# Designing a minibinder against PhnG

The target is alpha-D-ribose 1-methylphosphonate 5-triphosphate synthase subunit PhnG. Its site mixes nonpolar side chains on strands and helices with many arginines and lysines, so a binder must cover greasy surface while accommodating positive charge. The structures are computed, as is every verdict on whether binding rises, falls or holds.

Target: MTDKTERKAWMGLLARAPAGELNSLWSETGLTPDYAHLRPPEVGGVMVRGRAGATGAPFNLGEMTVTRCAVRLADGTVGHGYVQGRGKTHATQAALIDALMQGDQAETLRAAILSPLQEAEEARRTARAARAAATKVDFFTMMRGED

Starting binder, 94 residues: GGSSISKAEALEILAELAEDKELTEALIEIIEFFMEGGDYDQVIEIFEKIQERVEKKFEEAKKSKDGGDKKILKSLAKMWLFLEEIIELLEELQ

A model of the two together, with the target as the first chain:
């Protein structure tokens, strides 16, 4: 495993993390790095709509939004944030963490931020998988029984 | 990491299996937009959120005064199952 593969993993984890969880963990570190924005936070998105059967009106399945950011630390290290949602602070924190993970703070941030986020994400995925398994059985039965 | 199905093949499967062209085009756009960064987990989470909305719509339709139109319920269940298949495929691509 290379540092490029590990970096993709932590960038993805930060992108998917709930903004409140990341903010709480980041705040507890007490870190206040000097940095400048190379790319100020920008929000982008796409609207997803669906229709139930031939008679249904269109309904919103969701607005998929992302926020992108890039920062440079005082030592020149560049970090990128690419997070779900519209949170500009979330994107900046993700970019700062990405930059700091490339230097001397890596082990501190892994313990204080990345590991807790990973554990929370795994718990959410396990809970979702259990619910999805039950629903999948129900929907398969409906599709077969209602031909 | 690598798997038995490529990103391009997954997109083709999605396009061929979907009955709702507008929905399919939006899903393909999401896949292409986020897969440039290589984060399959982000795409999976997006699709899970969309699937959750479909499930909520199913429950709303089922609780209508007549227990729901069977065709509408079946259409929503089919959409949910389609999304689950894509999610499972994306999980294998990691």

Each trial is compared with the reference, the best design so far. Substitutions are always in the binder.

## 1. Positions 26 and 34

Helix 2 takes A to M at position 26 and F to I at position 34. A26 rests on target V48, and F34 on target M64, V66 and Y82. Predicted binding is essentially unchanged. M26 only grazes V48 and I34 has no lasting contact, suggesting that neither original contact is critical in this pose.

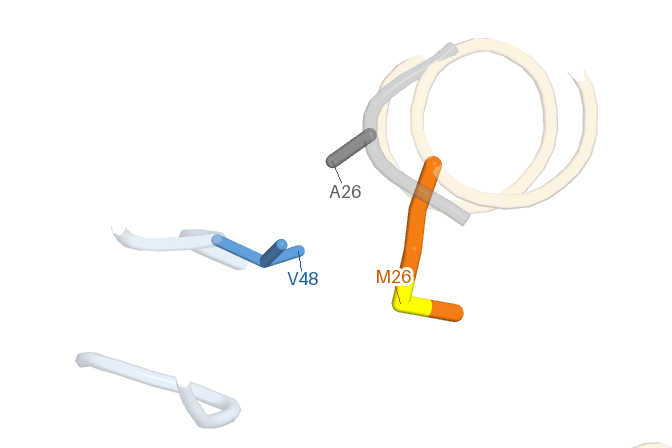
A to M at position 26 beside target V48, with the old side chain gray, the new one orange and target residues blue. These views use one predicted model apiece and draw its polar contacts as dashes; some don't hold up in repeat predictions, and the text doesn't count them.

## 2. Positions 45 and 74

The substitutions are E to M at position 45 and K to G at position 74. E45 touches target R16 near the like-charged E121, while K74 lies against target M143 and E146, hydrogen-bonding to the latter's backbone. The modelled interaction stays about level. M45 meets target R16 and Q84, but G74 keeps little contact. Relieved repulsion may offset lost packing.

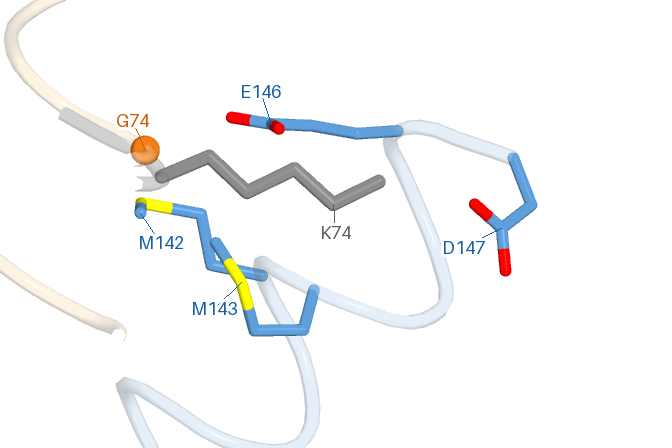
K to G at position 74, with target M142, M143, E146 and D147.

## 3. Position 34

F to L at position 34 replaces the ring lying on target M64, V66 and Y82. Predicted binding holds steady. Like isoleucine, leucine makes no persistent contact, so the ring seems dispensable at this stage.

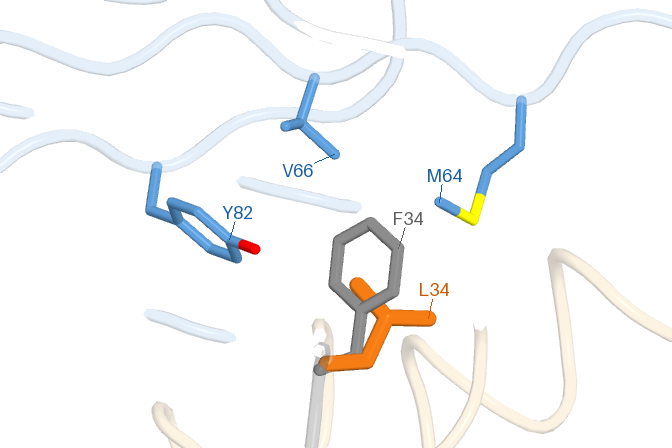
F to L at position 34, with target M64, V66 and Y82.

## 4. Position 87

In helix 4, I to A at position 87 shortens a residue that only brushes target R128. The variant underperforms in silico, and its pose is too uncertain to interpret. Isoleucine may support the binder's own fold.

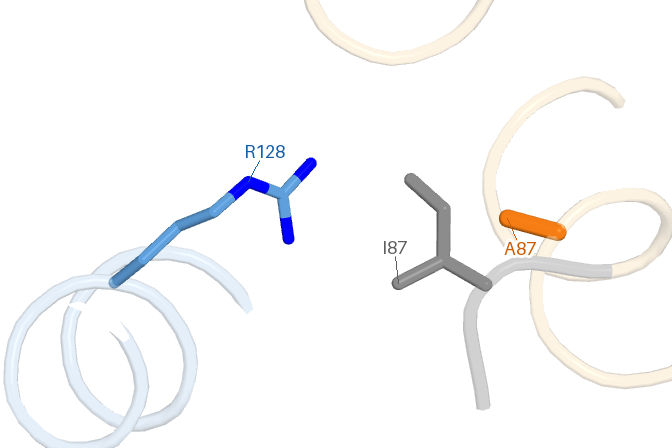
I to A at position 87, with target R128.

## 5. Positions 50 and 76

I to L at position 50 accompanies L to Y at position 76. I50 contacts target V48 and L61, and L76 contacts target A52 and F59. Predicted binding is much the same. L50 trades V48 for target M64 and Y76 keeps both partners, plausibly preserving similar nonpolar coverage.

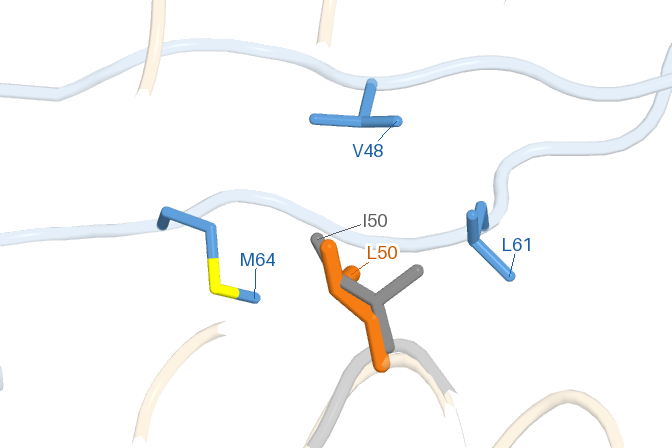
I to L at position 50, with target V48, L61 and M64.

## 6. Position 42

Helix 3 takes Q to L at position 42. The glutamine sits against target Y82 and Q84, with a backbone hydrogen bond to Q84. Predicted binding is greatly improved, and this becomes the reference.

L42 keeps both neighbors without the hydrogen bond. Leucine probably suits the tyrosine ring and is cheaper to bury than an amide. Elsewhere, binder D20 reaches target G50 and R51, and binder L23 pairs its backbone with target R49.

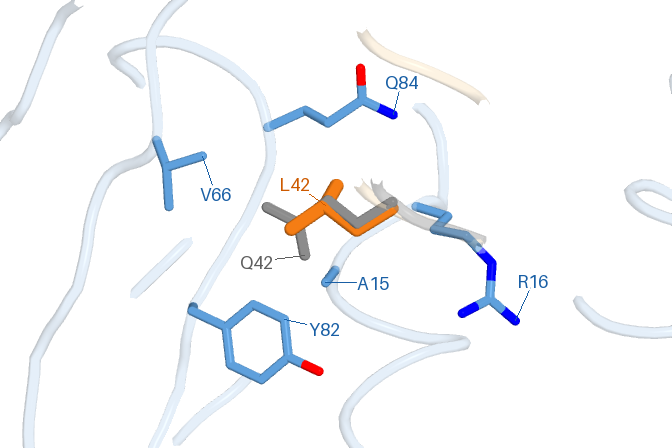
Q to L at position 42, with target A15, R16, V66, Y82 and Q84.

## 7. Positions 41 and 76

Here D to G at position 41 joins L to F at position 76. D41 touches target R16 and forms a salt bridge with target R125, while L76 rests on target F59. The pair is predicted to strengthen binding, and both are carried into the reference.

G41 scarcely reaches R16, and F76 stays on F59. The pose shifts: binder L17 and E19 form backbone hydrogen bonds with target R49 and M47, and binder A18 meets target V46. This strand pairing may outweigh the lost salt bridge, though neither substitution can be credited alone.

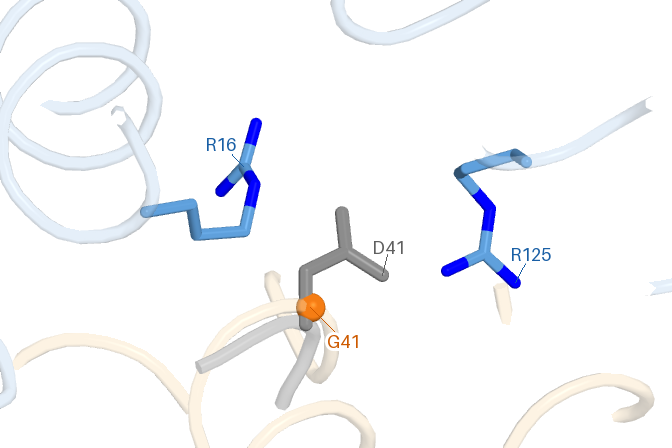
D to G at position 41, with target R16 and R125.

## 8. Positions 33 and 45

F to Y at position 33 comes with E to N at position 45. F33 now contacts target K8, M11 and Y82, while E45 touches target R16 and hydrogen-bonds to target Q84. The modelled interaction gets weaker. Y33 lies on target G44 and V46 instead, and N45 loses the hydrogen bond. Either change could be responsible.

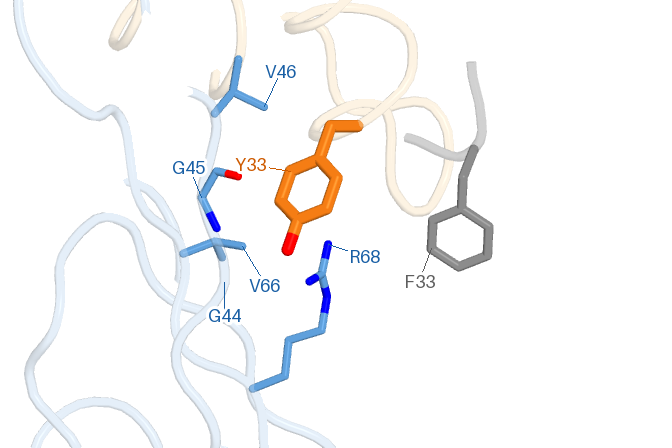
F to Y at position 33, with the old binder overlaid on the new pose and target G44, G45, V46, V66 and R68.

## 9. Position 49

K to P at position 49 replaces a helix 3 residue that only skims target Q84. This is expected to reduce affinity sharply. P49 has no stable contact, the pose moves and the strand pairing disappears. Proline lacks a backbone NH and probably distorts this central helix.

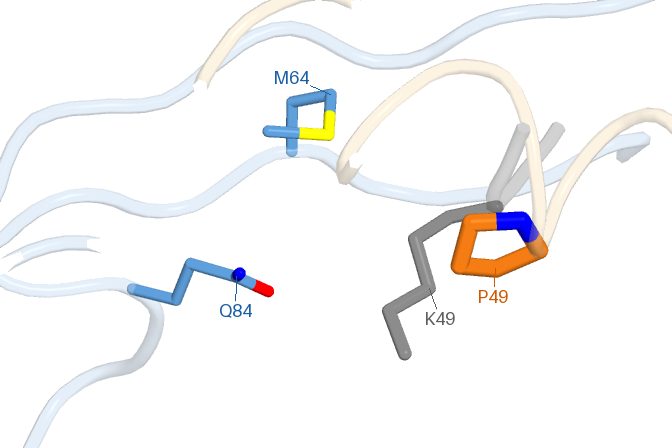
K to P at position 49, with target M64 and Q84.

## 10. Position 50

I to F at position 50 enlarges a side chain seated on target V48 and M64. Predicted binding is reduced. F50 contacts target V48, L61 and G62 in a shifted pose without the strand pairing. Leucine was tolerated in an earlier pair, so the ring may be too bulky.

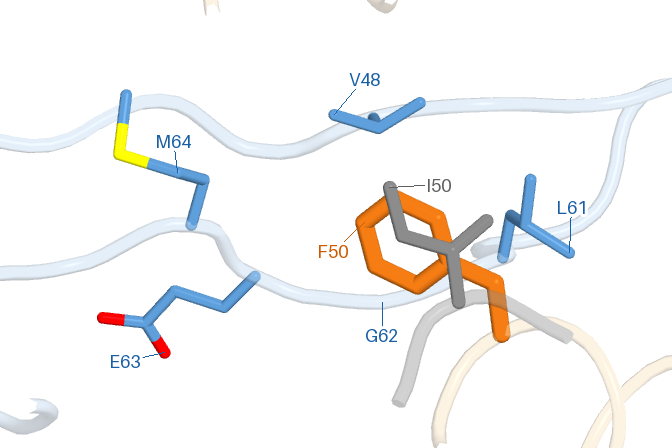
I to F at position 50, with target V48, L61, G62, E63 and M64.

## 11. Position 51

Q to H at position 51 alters a hydrogen-bond partner of target R128. The variant underperforms badly in silico. H51 still bonds to R128, so local contacts do not explain the drop, although the distant strand pairing of binder L17 and E19 is lost.

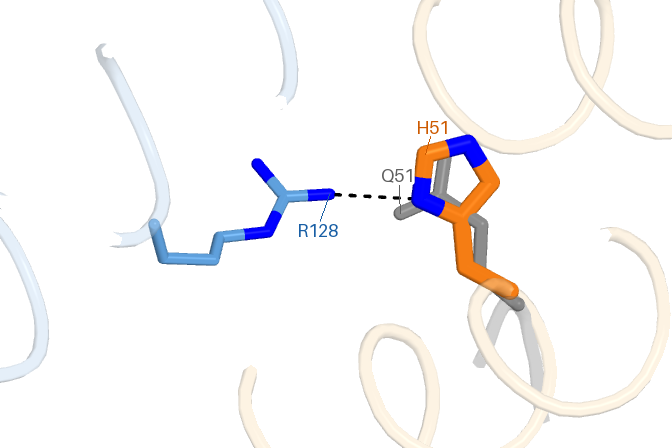
Q to H at position 51, with target R128.

## 12. Positions 45 and 77

E to N at position 45 is combined with A to M at position 77. E45 engages target R16 and Q84, and A77 sits on target F139. Together they are predicted to weaken binding. N45 makes only glancing contacts, while M77 adds target M142 and M143. The pose shifts and the strand pairing goes, perhaps costing more than the extra packing returns.

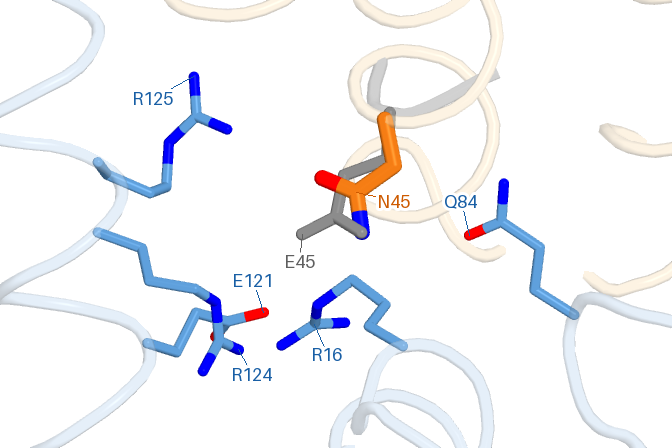
E to N at position 45, with target R16, Q84, E121, R124 and R125.

## 13. Position 23

L to G at position 23 removes a loop side chain resting on target V46. Predicted binding falls. G23 barely reaches the strand, and binder T24, A26 and L27 also lose contacts. Leucine likely anchors a loop that glycine leaves floppy.

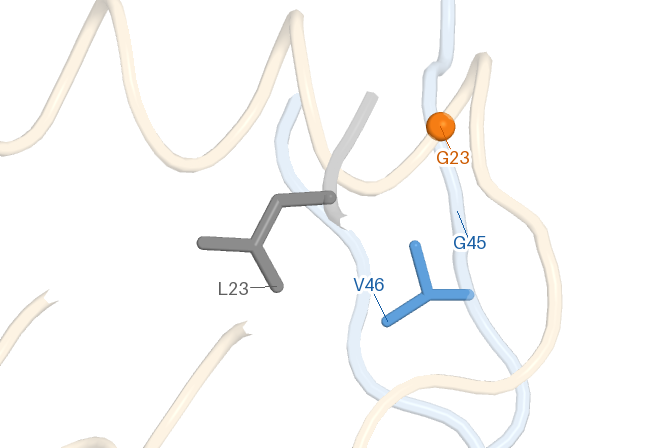
L to G at position 23, with the old binder overlaid on the new pose and target G45 and V46.

## 14. Position 33

F to Y at position 33, now alone, adds a hydroxyl to the ring contacting target K8, M11 and Y82. The modelled interaction weakens. Y33 keeps these partners, though binder L27 leaves target G45. The contacts give no clear cause, but the hydroxyl may be awkward to accommodate.

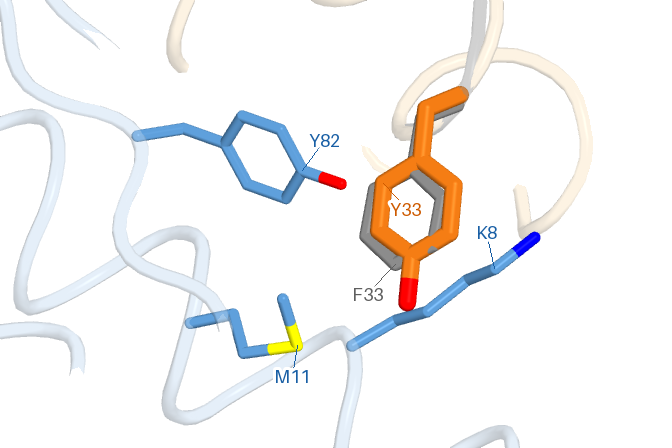
F to Y at position 33, with target K8, M11 and Y82.

## 15. Position 51

Q to K at position 51 again replaces the amide bonded to target R128. Expected affinity is reduced. K51 loses the bond and just grazes target A132, in a shifted pose lacking the strand pairing. Lysine cannot accept arginine's hydrogen bond and may be repelled by it.

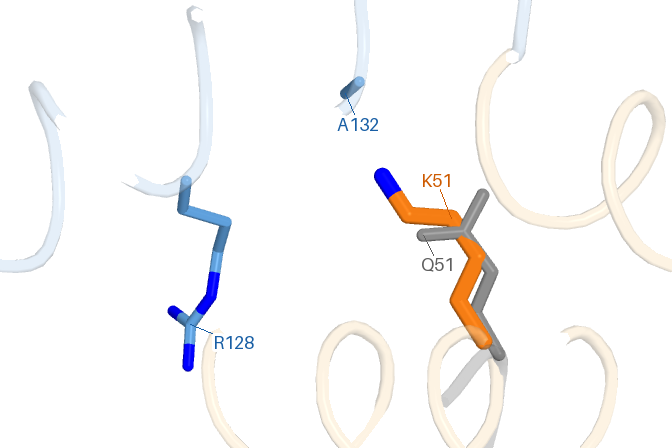
Q to K at position 51, with target R128 and A132.

## 16. Positions 29 and 76

The substitutions are E to M at position 29 and F to E at position 76. E29 forms salt bridges with target R39 and R68, and F76 lies on target F59. Predicted binding is greatly reduced. Neither new residue holds a contact, and the pose moves, breaking the strand pairing. Each seems mismatched to its site, but their effects cannot be separated.

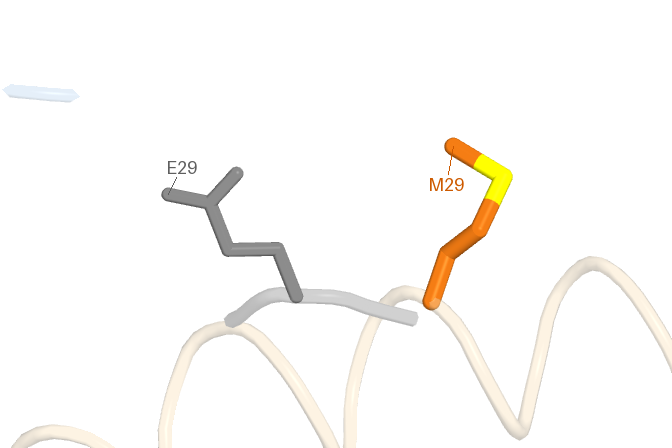
E to M at position 29, with the old binder overlaid on the new pose and no target residue close enough to draw.

## 17. Positions 42 and 84

L to V at position 42 is paired with E to R at position 84. L42 contacts target Q84, while binder E84 lightly touches target R128, A132 and K136. The pair underperforms in silico. V42 meets target A15 and Y82, the new arginine makes little contact, and the pose shifts out of the strand pairing. Valine's shorter reach or the added positive charge could be the cause.

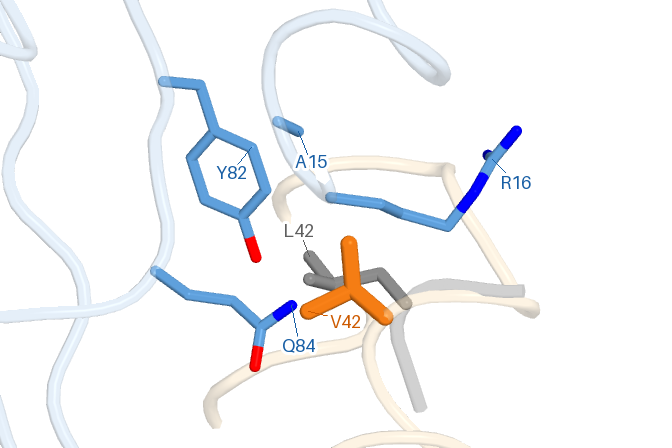
L to V at position 42, with target A15, R16, Y82 and Q84.

## The best design

The design from trial 7 far outperforms the start in silico, with a confidently predicted interface. It carries D to G at position 41, Q to L at position 42 and L to F at position 76.

Final binder: GGSSISKAEALEILAELAEDKELTEALIEIIEFFMEGGDYGLVIEIFEKIQERVEKKFEEAKKSKDGGDKKILKSFAKMWLFLEEIIELLEELQ

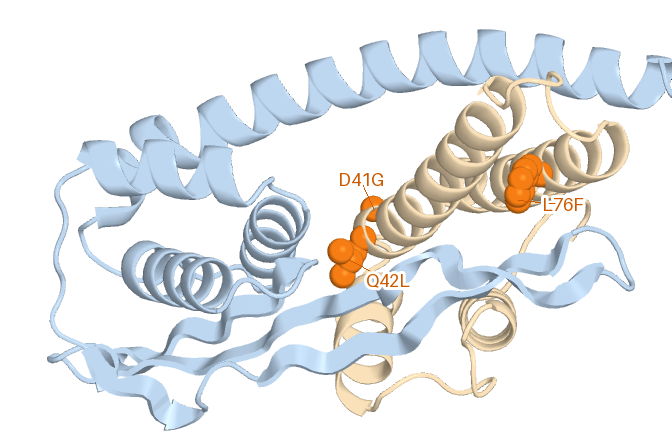
The final complex, with the target pale blue, the binder pale orange and the substituted side chains as orange spheres.

## What the target wants

The predictions favor leucine at binder position 42, beside target Q84, the clearest single gain. They also favor backbone pairing of binder L17 and E19 with target R49 and M47, which most weaker variants lose.

Nonpolar contacts carry much of the modelled interface. The favored binder side chains are leucine at 23, phenylalanine at 33, a medium aliphatic at 50 and a hydrophobic residue at 76. Binder F58, W80 and L81 cover the helix around target F139, though they go untested. Among polar residues, glutamine is preferred at 51, facing target R128, while binder E29, D39, E48, E88 and E91 meet the target's positive charges.

The predictions argue against proline at 49, glycine at 23, alanine at 87, tyrosine at 33, phenylalanine at 50, and histidine or lysine at 51. With less certainty, they also disfavor asparagine at 45 and charge at 76, each seen only alongside another substitution.